# A minibinder against an SCP2 sterol-binding domain

Our target was an SCP2 sterol-binding domain-containing protein from Chloroflexota.

Target sequence: MPIPDTAKEIIEAMPRAFQPEKAQGLRATYQLELSGEGGGTWVMEIADGRCQVREGRADAPDGTLTMAASDYVALAKGELDVMGAFMSGRIQFQGDLGLAAKLPSLFKR

Starting binder: SRKETIKRMRKLLIEFAKKMRKKAKKAENPPPFMLDPIIGSIYFKESVKKAKTQPLEEVEKEFKEKLEEIEKNQ

The predicted pose of the binder on its target:
Amino acid sequence: MPIPDTAKEIIEAMPRAFQPEKAQGLRATYQLELSGEGGGTWVMEIADGRCQVREGRADAPDGTLTMAASDYVALAKGELDVMGAFMSGRIQFQGDLGLAAKLPSLFKR
Amino acid sequence: SRKETIKRMRKLLIEFAKKMRKKAKKAENPPPFMLDPIIGSIYFKESVKKAKTQPLEEVEKEFKEKLEEIEKNQ
Repeated sequence: MPIPDTAKEIIEAMPRAFQPEKAQGLRATYQLELSGEGGGTWVMEIADGRCQVREGRADAPDGTLTMAASDYVALAKGELDVMGAFMSGRIQFQGDLGLAAKLPSLFKR
Repeated sequence: SRKETIKRMRKLLIEFAKKMRKKAKKAENPPPFMLDPIIGSIYFKESVKKAKTQPLEEVEKEFKEKLEEIEKNQ
């Protein structure tokens, strides 16, 4: 299945890629703040071997990722110069790095 | 020197990001691979901060090991 063209579609597809066996005992809430056209706010909640995504804001997220929606789509497609974007401040992350570091392994590549 | 250590770690991060970008282009799964370069960049920023107070060789070794761990966690 090709990578969707919008951030919303990509984010809402994340639960399908979730690997419950990799998330043993993990409970984490991640806030996504995407700016610009196609942007918005989403919350990804991981608990009890499940991954759920909703629009909105979490009261106390464990981590918050802030970037442009267009950059998020480019990131998903492997087209973004992530280091350049991060060093220039276009990508910002706040929160628990230990929990954030686990995130890539929880989803199918 | 600290500056040279930082330059070497930045090169490691660039090479790591190129690898992750290549993997992302091959993937059918849209979301998770796209976080690897962000996590690597965060570790780099932490390592630069540690280089102010900790032995440079240990800082660089730990940074390299964190990047390698991400690569192996597919």

All structures and binding effects here came from computation, not measurement.

## The binder's second helix

We began with L35→K, at a leucine that rested against the target's L65 and L103. After this mutation, the binder was predicted to bind more loosely. It could not be placed reliably on the target, perhaps because a charge was costly among those leucines.

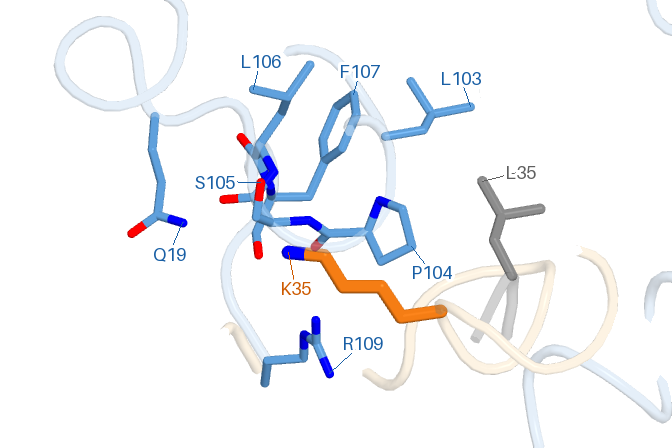
L35→K overlaid on the earlier pose near target L103 and P104, with the old side chain gray, the new orange and target residues blue. In every panel, a dashed line is a polar contact in that particular model; a bond that most other predictions lack is treated as absent in the text.

L35→F/S41→K changed the same leucine along with a serine touching the target's F86. Incorporating the pair reduced predicted affinity. Again no trustworthy pose emerged, so the bulky ring, the new charge or both could have been responsible.

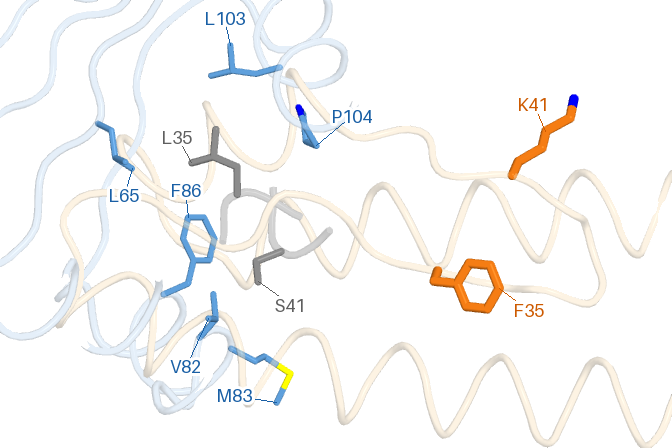
L35→F/S41→K overlaid on the earlier pose near target L65, F86 and L103.

In F33→Y/I42→K, the phenylalanine had no regular partner, while the isoleucine met the target's F86, F93 and L97. Against the target, this made for a roughly unchanged binder in the predictions. Its pose was uncertain, though, so this was poor evidence that lysine suited that hydrophobic patch.

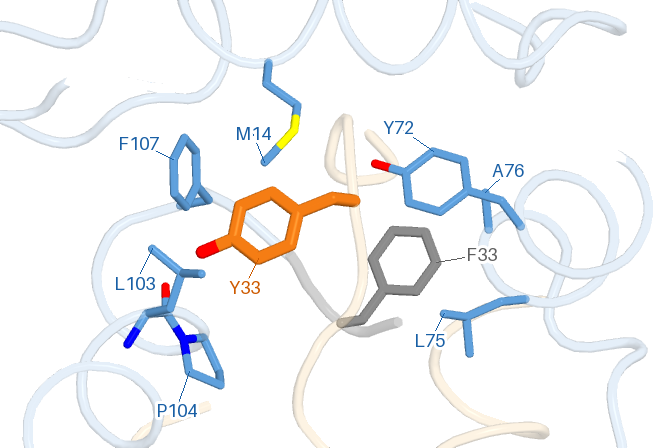
F33→Y overlaid on the earlier pose near target M14, L75 and F107.

## The flanks of the interface

In the first helix, R10→F replaced an arginine lying against the target's M83. With it, the binder was predicted to rank alongside the running best, still the starting design. The phenylalanine made no lasting contact, suggesting that this position contributed little.

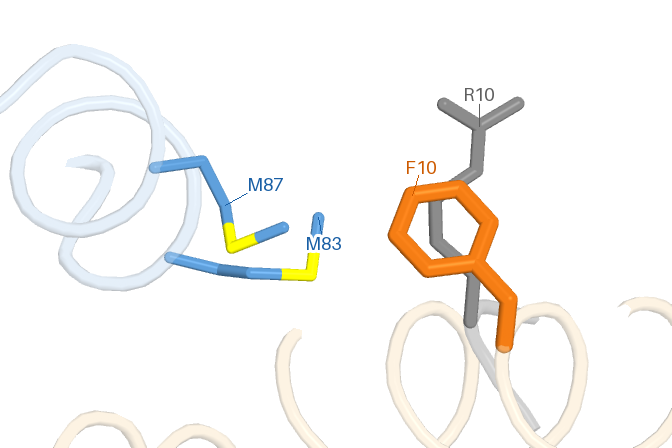
R10→F beside target M83 and M87.

Next came D36→R/N73→S. The aspartate touched the target's P104 and formed a salt bridge with its R109; the asparagine grazed its S105. Under this variant, the modelled interaction was essentially unaffected. Arginine kept the P104 contact without the bridge. New contacts, including a hydrogen bond from binder R21 to the backbone of target G78, may have compensated.

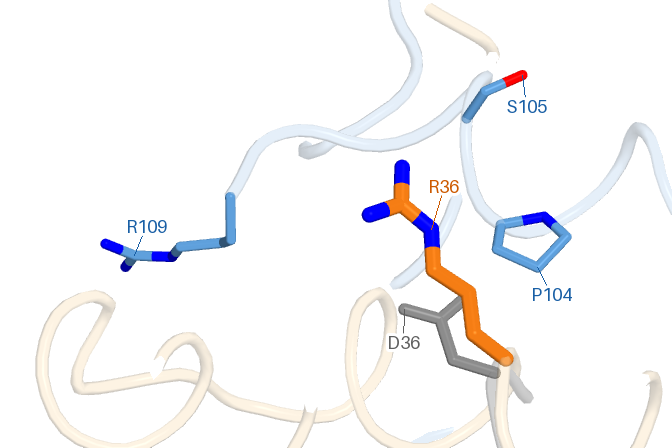
D36→R beside target P104, S105 and R109.

Y43→V shrank a tyrosine that only brushed the target's A101. It seemed to help predicted binding, and the variant became the running best. Valine found no steady partner, but the binder shifted, bringing its F33 against target R109 and its L35 against target M14 and P104. The benefit may have come from that repositioning.

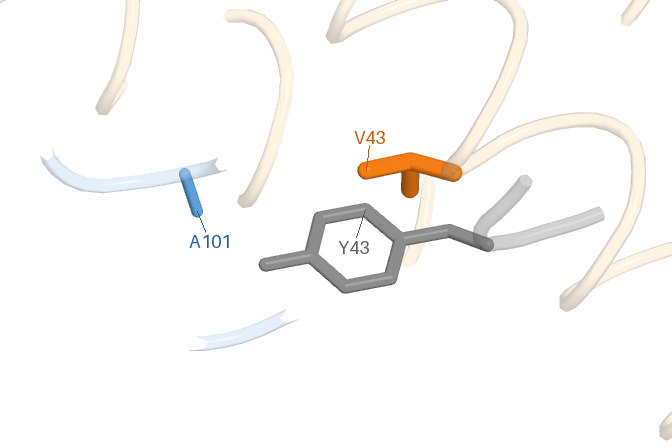
Y43→V beside target A101.

## The first turns of the second helix

On that background came P31→L/F33→Y. The proline skimmed the target's P4, I10, A13 and M14, and the phenylalanine leaned on its R109. After these mutations, the binder was predicted to bind far more tightly, and both were carried forward. Leucine settled against target I3, I10, A13 and M14, while tyrosine stayed on R109. Fuller hydrophobic packing was a plausible reason, although neither mutation was tested alone.

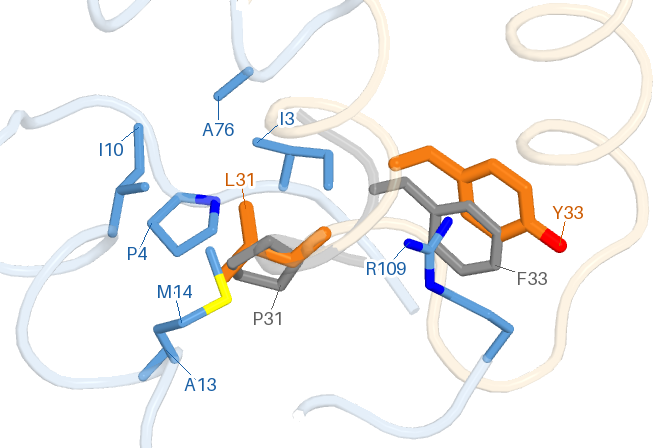
P31→L/F33→Y among target I3, I10, A13, M14 and R109.

A27→G/L31→M then changed that new leucine and a loop alanine just reaching the target's R109. Incorporating them sharply reduced computed affinity. Methionine lay against target Y72, L75 and A76 instead, and binder M34 lost target I10 and M14. Either the rearranged packing or a floppier loop could have explained the loss.

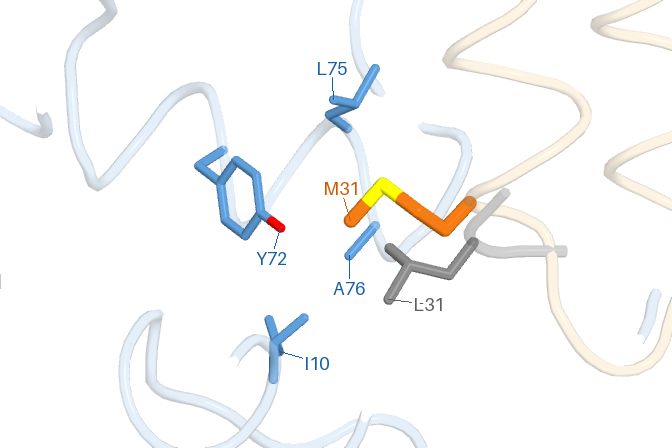
L31→M near target I10, Y72, L75 and A76, with the old binder overlaid on the new pose.

Y33→M/D36→M replaced two partners of the target's R109, the ring against it and the acid bridged to it. This made for a far worse binder in the predictions. The pose moved, leaving binder M33 on R109 and M36 on target P104. Losing both ring and charge probably served the arginine poorly, though an earlier variant had tolerated losing the bridge.

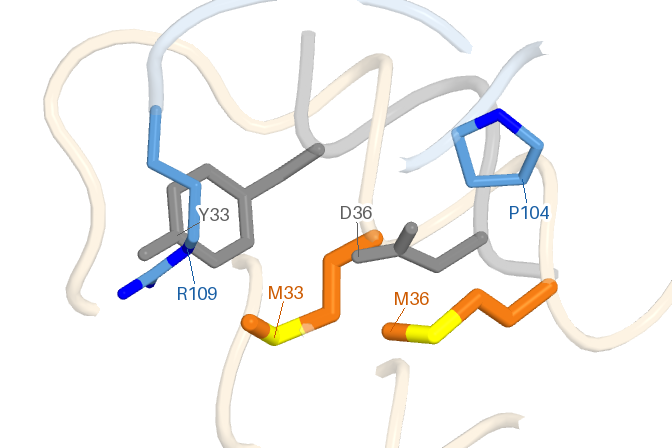
Y33→M/D36→M beside target P104 and R109.

L35→R/D36→E altered the same bridging aspartate and the leucine, which now touched the target's L103, P104 and F107. With these, the binder was predicted to rank far below the running best. No dependable pose was found. As with lysine, a charge at position 35 was the suspect, but the longer acid could have contributed.

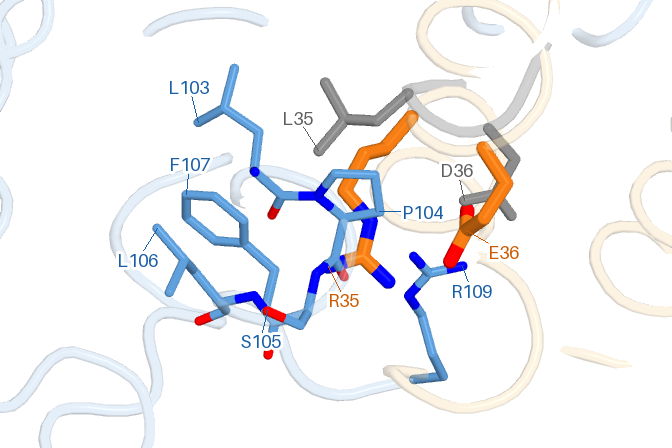
L35→R/D36→E overlaid on the earlier pose near target L103, P104, F107 and R109.

## Around the target's V82 and M83

P37→I/V43→Y replaced a proline on the target's V82 and a valine without a steady partner. Under this variant, the computed interaction was favoured, and it became the running best. Isoleucine kept V82, the restored tyrosine reached target L97, and binder L31 traded target I3 and I10 for L75. Why would tyrosine return when removing it had helped? Its value may have depended on the pose, or replacing proline may have steadied the helix and supplied the gain.

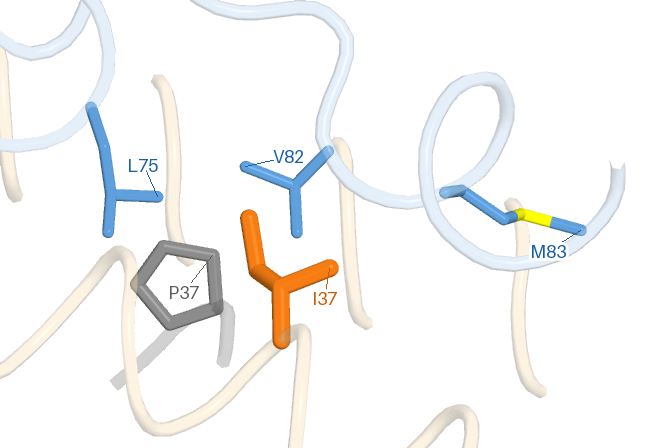
P37→I beside target L75, V82 and M83.

In L13→G/N73→Y, the leucine rested on the target's M83 and the asparagine grazed its S105. The pair seemed to hurt predicted binding. Glycine scarcely reached M83, and tyrosine still only grazed S105. Lost packing or a less stable first helix was plausible, though the two mutations were not separated.

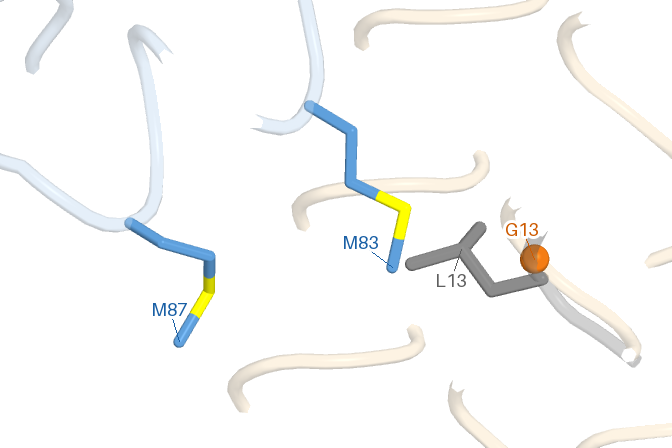
L13→G beside target M83 and M87.

I37→A/Y43→M revisited the residues on the target's V82 and L97. After these mutations, the binder was expected to bind about as before. Alanine still touched V82, while methionine only brushed target L97 and A101. Neither larger side chain appeared essential, which fitted the idea that losing proline had mattered. The running best stayed in place.

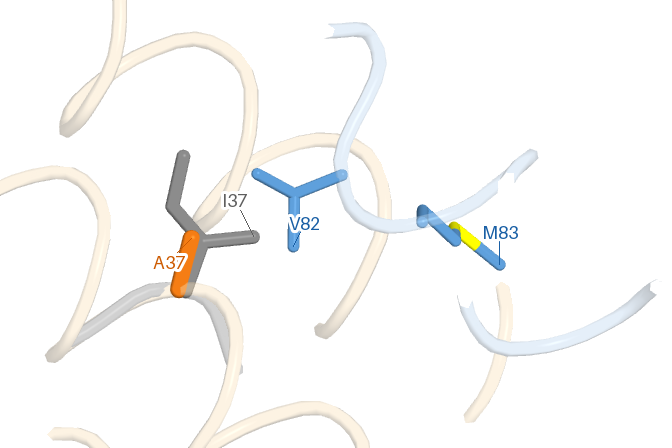
I37→A beside target V82 and M83.

## Along the second helix and its neighbouring loop

L35→V shortened the leucine, whose main partner was now the target's P104. Incorporating it scarcely altered predicted affinity, and it was not kept. Valine held the same contact, suggesting that a smaller aliphatic side chain sufficed.

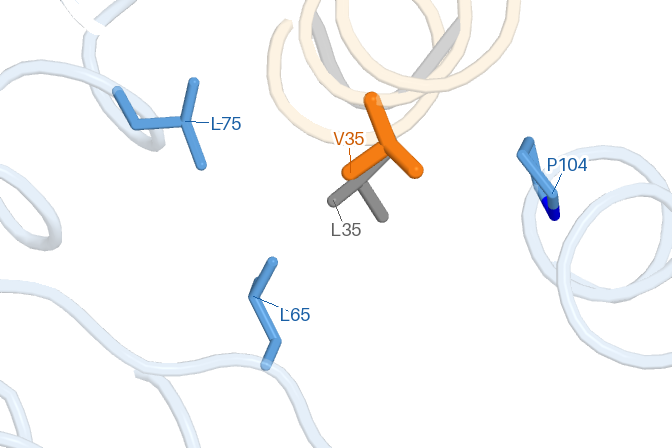
L35→V among target L65, L75 and P104.

I14→V/L31→H changed an isoleucine on the target's M83 and the leucine on its M14, L75 and A76. Against the target, this made for a worse predicted binder. Valine retained M83, while histidine met target M14, Y72 and A76 but lost L75. A polar ring may have suited this patch less well, although trimming position 14 could also have mattered.

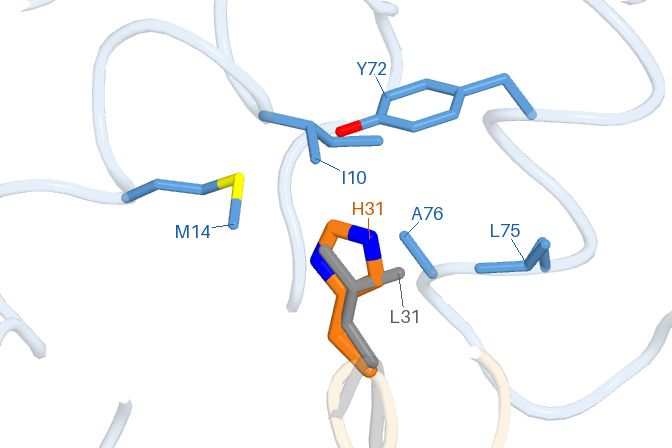
L31→H among target M14, Y72, L75 and A76.

E28→I/L31→Y changed that leucine again, plus a loop glutamate whose backbone hydrogen-bonded to the backbone of target R109. With both, the binder was computed to rank below the running best. The backbone bond survived, and tyrosine touched target I10, M14, L75 and A76 and hydrogen-bonded to Y72. Binder I38 lost target L75, but the contacts did not clearly explain the decline.

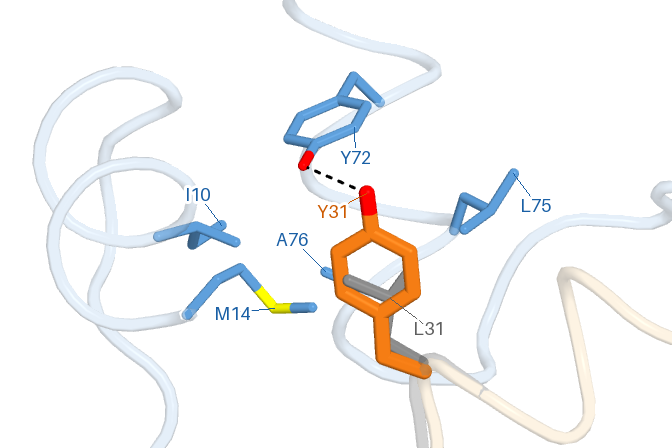
L31→Y among target I10, M14, Y72, L75 and A76.

Farther along the helix, F44→M replaced a ring resting on the target's M87. Under this variant, the modelled interaction was about the same, and phenylalanine was retained. Methionine made no persistent contact, so that packing probably counted for little.

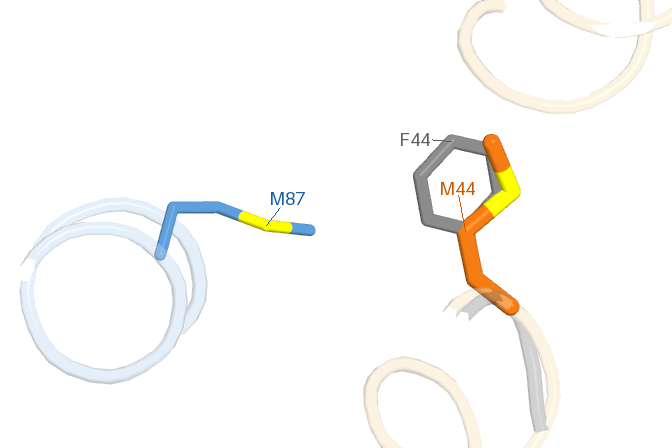
F44→M beside target M87.

L31→Y/Q74→G changed the leucine on the target's M14, L75 and A76 and the terminal glutamine on its R109. This seemed to hurt predicted binding greatly. Tyrosine again hydrogen-bonded to target Y72, while glycine hardly reached R109. Both Y31 variants had fared poorly, suggesting an awkward fit for the ring; losing the glutamine contact may have added to the cost.

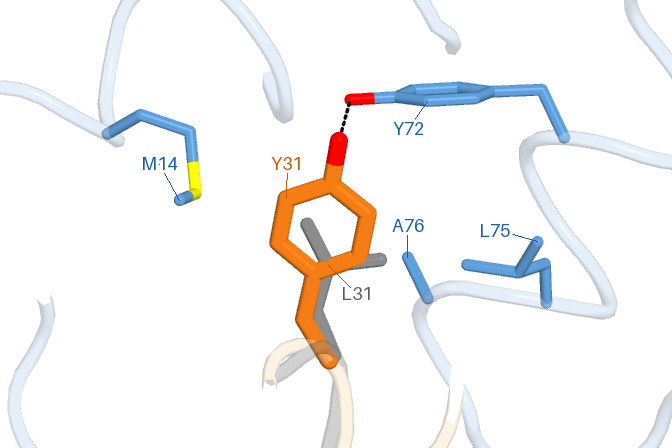
L31→Y among target M14, Y72, L75 and A76.

## What this target wanted

The overall best design carried P31→L/F33→Y/P37→I, with position 43 back at tyrosine, and was predicted to bind far better than the start.

Final binder: SRKETIKRMRKLLIEFAKKMRKKAKKAENPLPYMLDIIIGSIYFKESVKKAKTQPLEEVEKEFKEKLEEIEKNQ

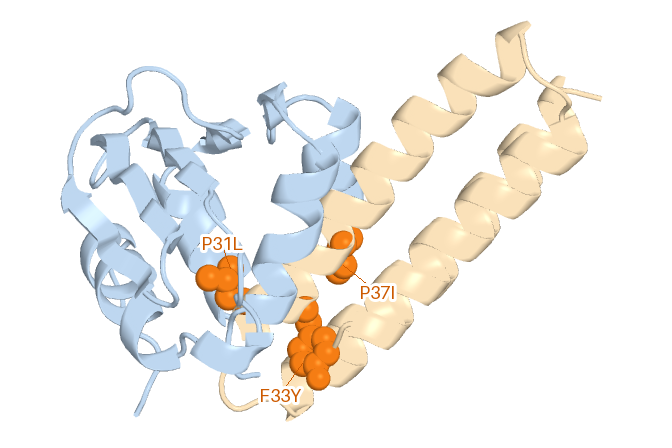
The final complex, with the target pale blue, the binder pale orange and the side chains changed by P31→L/F33→Y/P37→I as orange spheres.

The predictions favoured a largely hydrophobic second helix. They preferred leucine at binder position 31, against target M14, L75 and A76; leucine or valine at 35, against target P104; and isoleucine or alanine at 37, against target V82. Binder M34, I38, I39 and I42 extended that nonpolar face, while L13 and I14 covered target M83. Around target R109, the favoured arrangement combined tyrosine at 33, aspartate at 36 and backbone hydrogen bonds from the binder's loop. Positions 10 and 44 tolerated the replacements tried.

The predictions argued most directly against positive charge at 35. On the evidence of paired mutations, they also discouraged methionine, histidine or tyrosine at 31, glycine at 13, 27 or 74, and removing the ring at 33 together with the acid at 36.